Client: Which surface of the target does this binder cover? The target is a WXG100 family type VII secretion protein from Streptomyces, and the binder is an antibody Fv.
Target sequence: MGSYNFDAAQILSQQLTQLEWKLKWLAGVRAQQRRALLGDETSDNWSGPKRHAFEQEFQRGQMALEQLAASAQQTKREVDKATAQARLQG
Starting heavy-chain and light-chain: VH: QVQLVQSGAEVKKPGSSVKVSCKASGGTFSNYVYSWVRQAPGQGLEWMGGIMVIYGLANYAQKFQGRVTITADESTSTAYMELSSLRSEDTAVYYCARSLRISADLAMAVWGKGTTVTVSS VL: QSVLTQPPSVSAAPGQKVTISCSGSSSDISLYTISWYQQLPGTAPKLLIYDDDKRPSGIPDRFSGSKSGTSATLGITGLQTGDEADYYCGTTVFNGDVNVVFGGGTKLTVL

Consultant: It covers a helical face running from Gln14 to Arg35, with Gln62 and Glu66 alongside. Trp21 and Trp25 give that face broad aromatic patches, while Lys22, Lys24 and Arg35 add positive charge. The heavy-chain lies over much of it through CDR-H2 and CDR-H3, and the light-chain adds CDR-L3. Residue numbers simply count along each chain. Structures and outcomes alike are computed, not measured: each substitution's effect is inferred from how a structure-prediction model judges the interface.

Client: Start in CDR-H2, with heavy-chain L57W + A58Y. How does that design compare with the starting one?

Consultant: Predicted binding is much weaker, so the starting design remains the incumbent. There, heavy-chain Leu57 makes a backbone hydrogen bond to target Trp25 and rests its side chain on Val29, while Ala58 makes a backbone hydrogen bond to Gln32. The model offers no trustworthy placement for the new pair. Both side chains are far bulkier, so crowding is a plausible cause.

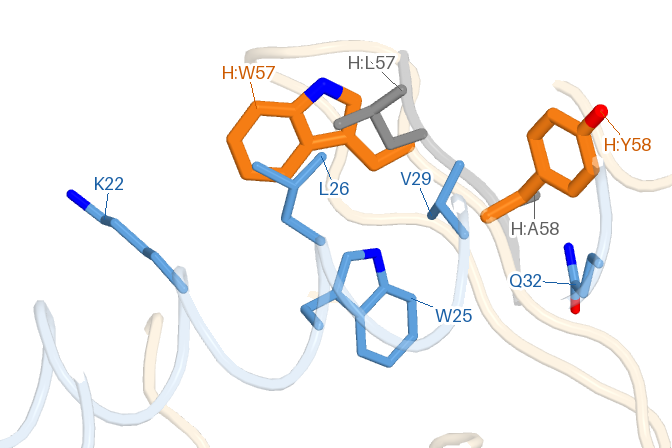
Heavy-chain L57W + A58Y, laid onto the earlier design's pose, near target Trp25, Val29 and Gln32; old side chains are gray, new ones orange and target residues blue. Dashes in these pictures mark polar contacts in a single prediction; the discussion ignores those that don't recur across predictions.

Client: What about heavy-chain Y55L + N59D, also in CDR-H2?

Consultant: This design is predicted to diminish binding greatly, and the incumbent stays. Its Tyr55 lies against target Lys22. Its Asn59 side chain hydrogen-bonds to the backbone of Trp25 and Val29 and also touches Trp25, Gly28 and Gln32. No reliable pose shows what replaces those contacts. Asp59 puts a negative charge where a neutral amide had bonded, which may be part of the problem, though the two substitutions can't be separated.

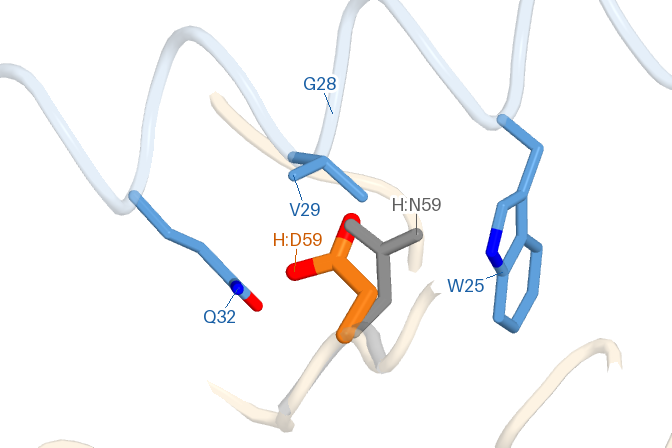
Heavy-chain N59D, laid onto the earlier design's pose, near target Trp25, Gly28, Val29 and Gln32.

Client: And heavy-chain Y55R + L57F?

Consultant: Predicted binding is weaker, though not drastically, and the incumbent is kept. Tyr55 had covered target Lys22, and Leu57 had served Trp25 and Val29. The new contacts can't be read with confidence. Arg55 would bring a second positive charge towards Lys22, so repulsion is a reasonable suspicion.

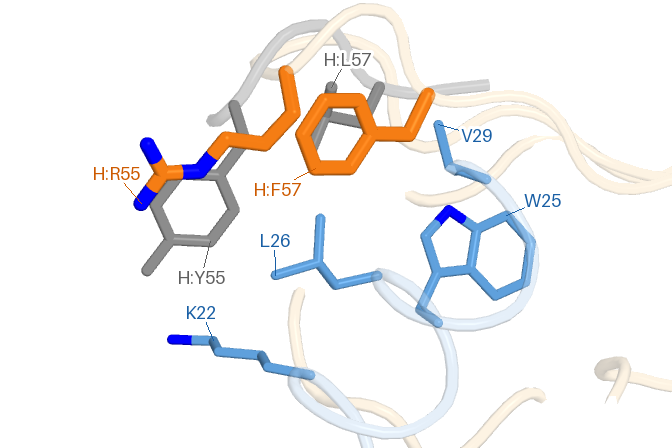
Heavy-chain Y55R + L57F near target Lys22, Trp25 and Val29.

Client: Suppose the design carries heavy-chain L57P + N59R.

Consultant: Much weaker predicted binding again; nothing is carried forward. The substitutions hit two neighbors that both hold target Trp25 and Val29, Leu57 partly through its backbone and Asn59 through its side chain. The model settles on no dependable arrangement. Arg59 is larger and charged where a compact, neutral side chain had fitted, which probably hurts, but Pro57 could be as much to blame.

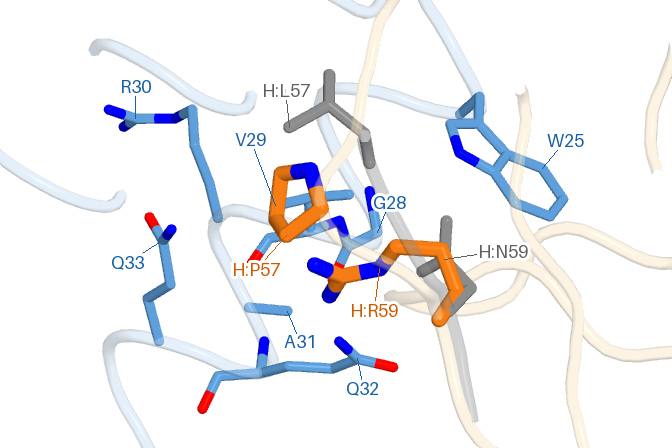
Heavy-chain L57P + N59R, laid onto the earlier design's pose, near target Trp25, Gly28, Val29 and Gln32.

Client: Moving to the third CDRs, what does heavy-chain S99E + light-chain D97E do?

Consultant: It is predicted to boost binding, and this design becomes the incumbent. Heavy-chain Ser99 had no steady contact with the target, and Glu99 only grazes Gln18. Light-chain Glu97 keeps the salt bridge that Asp97 made with target Arg35, as its unchanged negative charge would suggest. Nearby, heavy-chain Arg101 gains a backbone hydrogen bond to Gln18, while Asn59 loses its packing on Gln32. These modest shifts don't show which substitution helps.

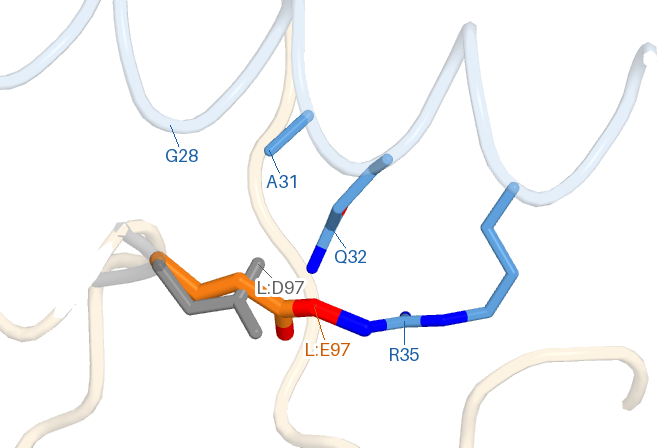
Light-chain D97E near target Ala31, Gln32 and Arg35.

Client: On that new incumbent, what follows from heavy-chain N59Q + light-chain T92F?

Consultant: Predicted binding is weaker, and the incumbent holds. Gln59 still touches target Trp25, Gly28 and Val29 but no longer hydrogen-bonds to the backbone of Trp25 and Val29. Light-chain Phe92 leaves Trp21, where Thr92 had packed, for Lys24. Heavy-chain Trp47 gains contact with Trp25, yet Arg101 now sits near the like charge of Lys22. Gln59 has the same amide as Asn59 on a longer side chain, so the extra length may be what costs those bonds.

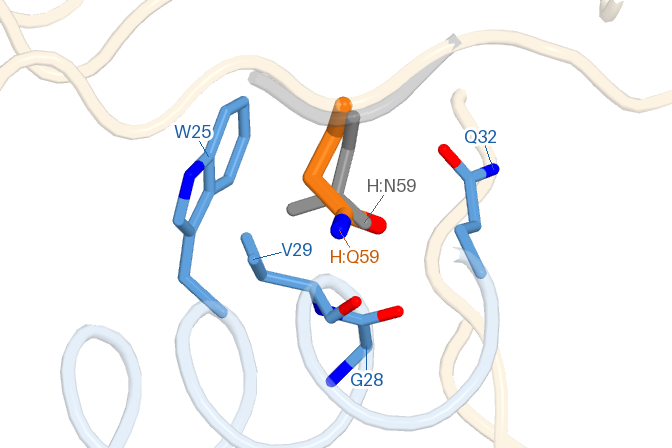
Heavy-chain N59Q near target Trp25, Gly28, Val29 and Gln32.

Client: Then heavy-chain I102E + L106S, both in CDR-H3?

Consultant: Predicted binding is stronger, and both substitutions are carried into a new incumbent. On paper they give up contact: Ile102 had packed on target Gln14, whereas Glu102 only brushes Thr17, and Leu106 had packed on Trp21 and Trp25, which Ser106 merely grazes. In return, heavy-chain Ala104 now packs on Glu20 and Trp21, and light-chain Glu97 reaches Ala31. The smaller Ser106 may leave room for Ala104 to settle, but the pair was not split, so neither gets sole credit.

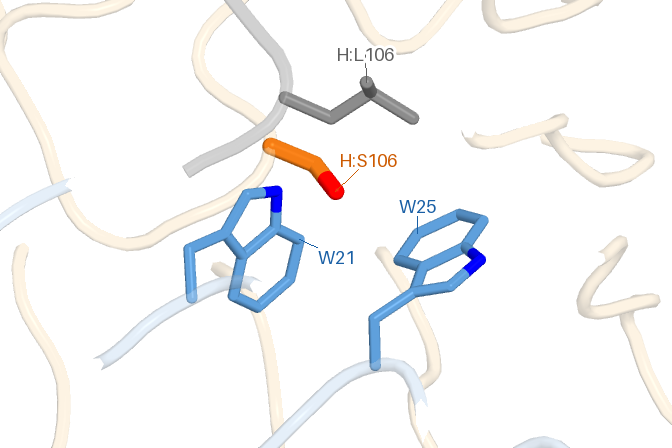
Heavy-chain L106S near target Trp21 and Trp25.

Client: With Ser106 now in place, how does heavy-chain G50M + S106M fare?

Consultant: Poorly: predicted binding is much weaker, and the incumbent is unchanged. Its Gly50, in CDR-H2, comes only lightly near target Trp25, and Ser106 lightly touches Trp21 and Trp25. No pose for the two methionines can be trusted. Both are much larger than what they replace, so crowding beside the tryptophans is a likely explanation.

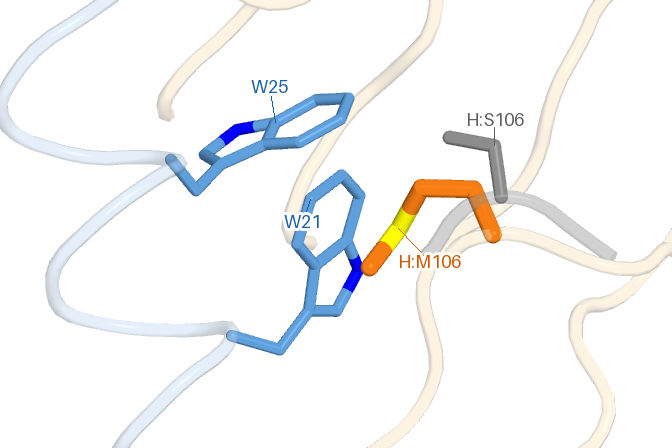
Heavy-chain S106M, laid onto the earlier design's pose, near target Trp21 and Trp25.

Client: What about heavy-chain G50Q + Y55W?

Consultant: The design is predicted to diminish binding severely, leaving the incumbent in place. Tyr55 packs on target Lys22 and Gly50 makes its light approach to Trp25; the model can't confidently place either replacement. Trp55 is still aromatic, so lost aromaticity can't be the reason. Added bulk at one or both positions is the simpler guess.

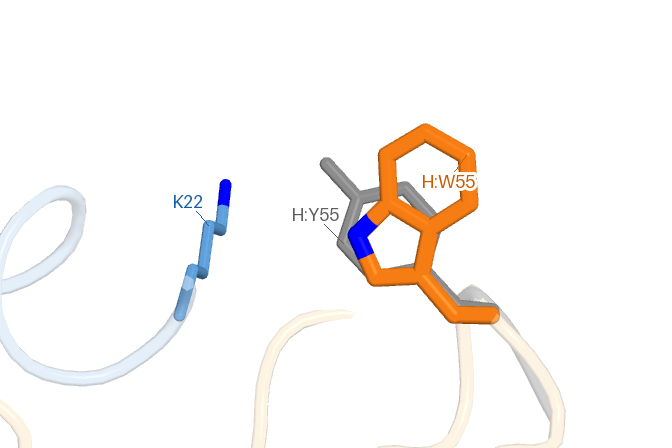
Heavy-chain Y55W, laid onto the earlier design's pose, near target Lys22.

Client: Try heavy-chain L57N + D105W, one in CDR-H2 and one in CDR-H3.

Consultant: Predicted binding is much weaker, so neither substitution is kept. Asn57 still packs on target Val29 but loses the backbone hydrogen bond to Trp25. Trp105 gains packing on Trp21 and Lys24, where Asp105 had only skimmed Trp21, and heavy-chain Asn31 gains a hydrogen bond to Lys22. Against that, Ala104 lets go of Glu20 and Trp21, and Asn59 no longer packs on Val29. Bulky Trp105 may displace its neighbor Ala104, so its new contacts come at a price.

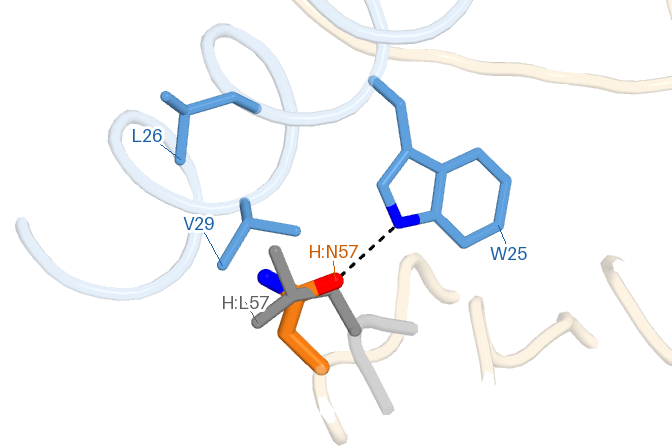
Heavy-chain L57N near target Trp25 and Val29.

Client: And heavy-chain R101W + light-chain T92A?

Consultant: Weaker predicted binding, and the incumbent stays. The substituted positions themselves look sound: Trp101 still packs on target Gln18 and adds a backbone hydrogen bond to it, and light-chain Ala92 still packs on Trp21, as Thr92 did. Heavy-chain Ser106 even gains contact with Trp21. The losses lie elsewhere, where Tyr55 leaves Lys22 and Ala104 leaves Glu20. Those may matter, but the contacts don't settle the cause.

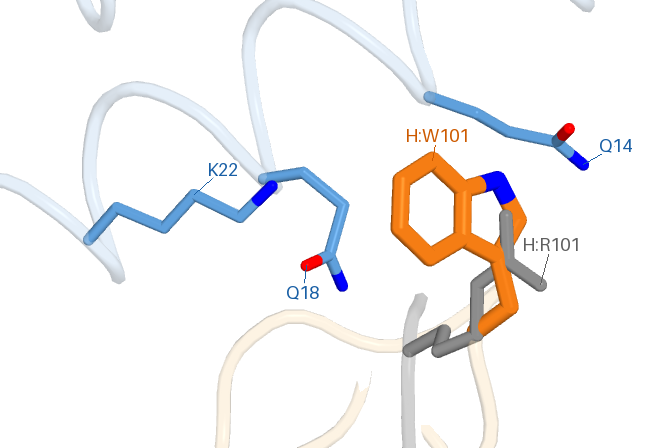
Heavy-chain R101W near target Gln14, Gln18 and Lys22.

Client: How does heavy-chain G50W + M52K turn out?

Consultant: It is predicted to diminish binding by a wide margin, and the incumbent is retained. Its Met52 packs on target Trp21, Lys22 and Trp25, a mostly greasy role that suits an uncharged, flexible side chain. The new arrangement is too uncertain to describe. Lys52 would place positive charge near Lys22, while Trp50 is far bulkier than glycine, and either could be harmful.

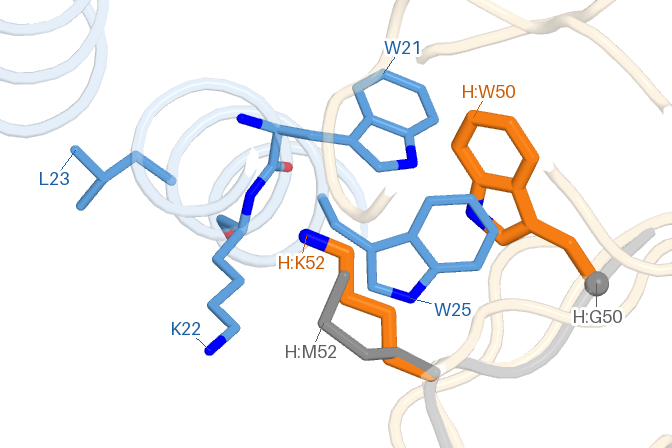
Heavy-chain G50W + M52K, laid onto the earlier design's pose, near target Trp21, Lys22 and Trp25.

Client: Consider heavy-chain D105Y + light-chain F94W, which puts a larger aromatic on each chain.

Consultant: Predicted binding is weaker, and the incumbent survives. Tyr105 packs on target Glu20 and Trp21 and hydrogen-bonds to Lys24, far more than Asp105 managed. Light-chain Trp94 keeps the contacts of Phe94 with Lys24, Ala27 and Glu66, and heavy-chain Gln65 gains a hydrogen bond to the backbone of Gln32. However, Ala104 again loses Glu20 and Trp21, perhaps pushed aside by the larger Tyr105. More contacts do not guarantee a better prediction.

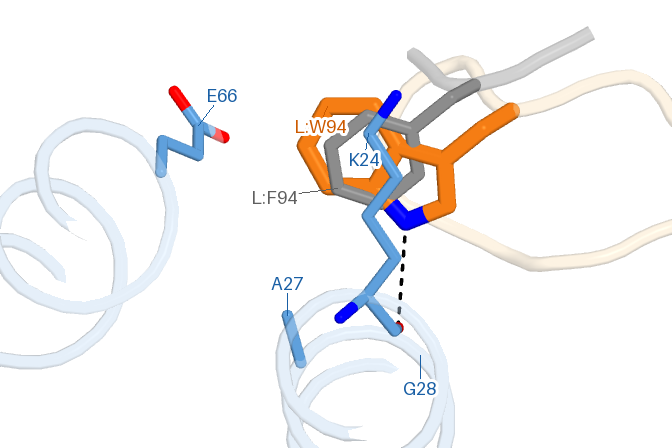
Light-chain F94W near target Lys24, Ala27 and Glu66.

Client: What if Ala104 itself changes, as heavy-chain A104P + light-chain E97D?

Consultant: Predicted binding is weaker, so the incumbent keeps both residues. Pro104 holds target Glu20 but exchanges Trp21 for Thr17. Light-chain Asp97 retains the salt bridge with Arg35 yet drops Ala31, which fits its shorter side chain. Heavy-chain Ala58 and Asn59 each gain a hydrogen bond to Gln32, and Ser106 packs on Trp21, but these gains evidently don't compensate.

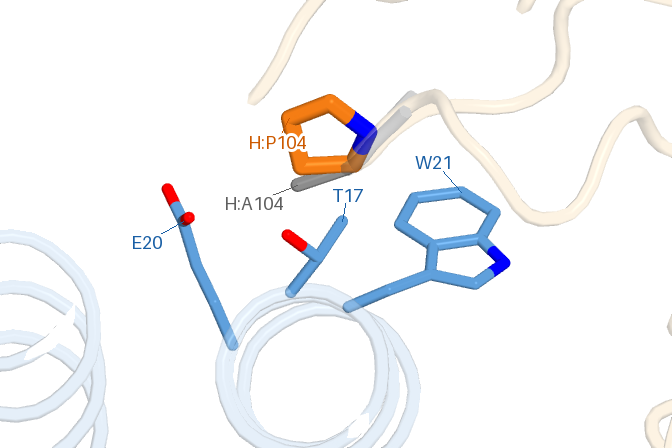
Heavy-chain A104P near target Thr17, Glu20 and Trp21.

Client: Next, heavy-chain G50F + R101N?

Consultant: Much weaker predicted binding, and the incumbent stands. Arg101 packs on target Gln18, and Gly50 sits lightly by Trp25. The model gives no believable position for Phe50 or Asn101. Asn101 is shorter and may not reach Gln18 as well, but Phe50 adds bulk at the glycine position, so the blame can't be divided.

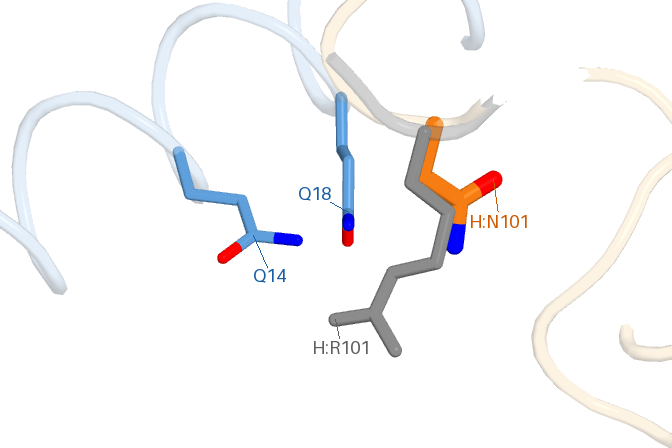
Heavy-chain R101N, laid onto the earlier design's pose, near target Gln14 and Gln18.

Client: N59D returns here with a different partner: heavy-chain N59D + light-chain F94A.

Consultant: Predicted binding is much weaker, and nothing changes in the incumbent. Its Asn59 side chain bonds to the backbone of target Trp25 and Val29, and light-chain Phe94 covers Lys24, Ala27 and Glu66. The replacements have no dependable pose. The negative charge of Asp59 remains a suspect, while Ala94 is simply too small to cover as much surface as Phe94.

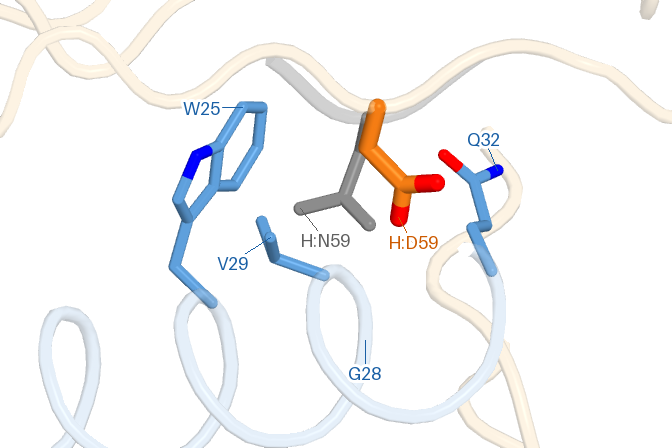
Heavy-chain N59D, laid onto the earlier design's pose, near target Trp25, Gly28, Val29 and Gln32.

Client: And heavy-chain N59H + S106G?

Consultant: This design is also predicted to diminish binding strongly; the incumbent remains. His59 packs on target Trp25 and Gly28 and hydrogen-bonds to the backbone of Gly28, but gives up the bonds to the backbone of Trp25 and Val29. Gly106 only grazes Trp21. On the light-chain, Phe94 loses Glu66 and Glu97 loses Ala31. The ring of His59 is larger than the Asn59 side chain, which may be why the original bonds aren't kept.

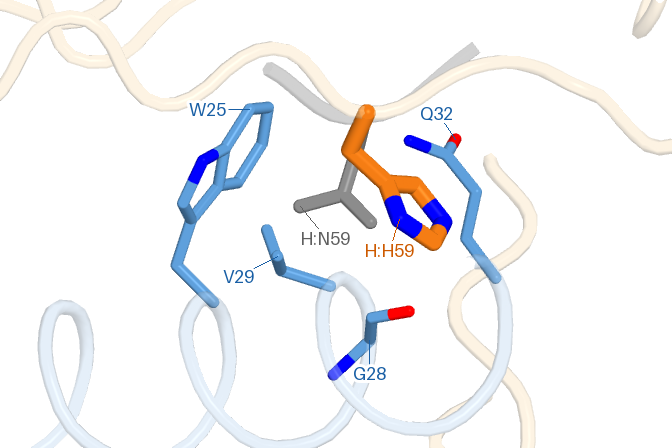
Heavy-chain N59H near target Trp25, Gly28, Val29 and Gln32.

Client: A104P also reappears, as heavy-chain A104P + D105Q. What then?

Consultant: Predicted binding is essentially unchanged, so the incumbent is not replaced. Pro104 packs on target Thr17 and Trp21 but loses Glu20. Gln105 hydrogen-bonds to Glu20 and Lys24 and packs on Trp21, as its polar, uncharged side chain plausibly allows. Heavy-chain Val33 and light-chain Val98 also gain Trp21, while Arg101 gives up Gln18. Gains and losses appear to balance.

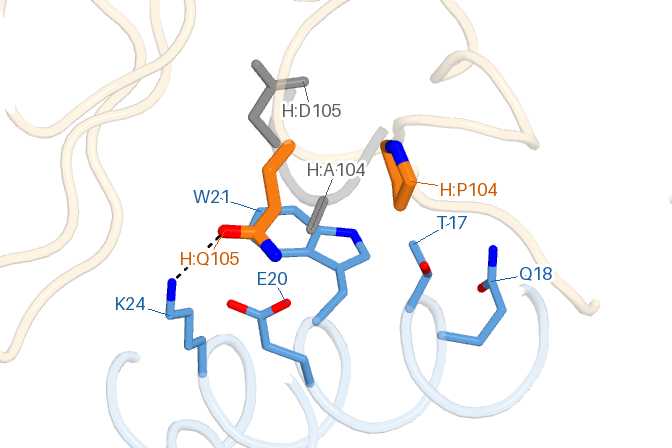
Heavy-chain A104P + D105Q, with the old binder laid onto the new pose, near target Thr17, Glu20, Trp21 and Lys24.

Client: So which design stands as the best, and what does it carry?

Consultant: The best is the incumbent with heavy-chain S99E + I102E + L106S and light-chain D97E. Its predicted binding is much stronger than the starting design's, though confidence in the modelled interface is only moderate.
Best heavy-chain and light-chain: VH: QVQLVQSGAEVKKPGSSVKVSCKASGGTFSNYVYSWVRQAPGQGLEWMGGIMVIYGLANYAQKFQGRVTITADESTSTAYMELSSLRSEDTAVYYCARELRESADSAMAVWGKGTTVTVSS VL: QSVLTQPPSVSAAPGQKVTISCSGSSSDISLYTISWYQQLPGTAPKLLIYDDDKRPSGIPDRFSGSKSGTSATLGITGLQTGDEADYYCGTTVFNGEVNVVFGGGTKLTVL

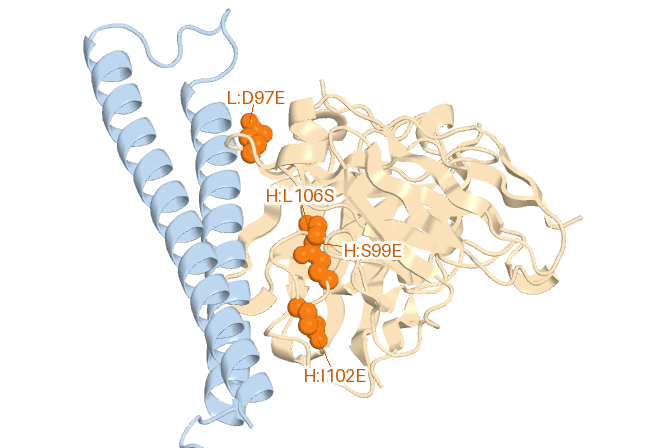
The whole final complex, with the target in pale blue, the binder in pale orange and the side chains that differ from the start as orange spheres.

Client: What, then, does this target want from a binder?

Consultant: The predictions favor a compact, neutral amide at heavy-chain 59, where Asn59 bonds to the backbone of target Trp25 and Val29. Asp, Arg, Gln and His all accompany weaker predictions there, always alongside another substitution. Leu57 is favored beside it for its backbone bond to Trp25 and its fit on Val29; Trp, Phe, Pro and Asn all come with losses. Gly50 is best left without a side chain, since every design that fills it fares much worse. Tyr55 suits Lys22 better than Leu, Arg or Trp appears to, and an uncharged Met52 looks safer than Lys, though that rests on one paired design.

Client: And in the third CDRs?

Consultant: Small residues are favored at heavy-chain 104 and 106, where Ala104 meets Glu20 and Trp21. Ser106 arrives with a gain, while Met and Gly there both come with losses. Position 104 tolerates Pro in one pairing but not in another. At 105, Trp and Tyr accompany weaker predictions despite added contacts, whereas Gln is neutral alongside Pro104. Arg101 is worth keeping on Gln18. On the light-chain, a negative charge at 97 answers Arg35, with Glu favored over Asp, while Thr92 and Phe94 are best kept for Trp21 and for the Lys24, Ala27 and Glu66 patch. Glu99 and Glu102 belong to the best design, but their separate worth is unresolved. Above all, avoid bulk near Trp25, extra positive charge near Lys22, and contacts gained at the expense of Asn59 or Ala104.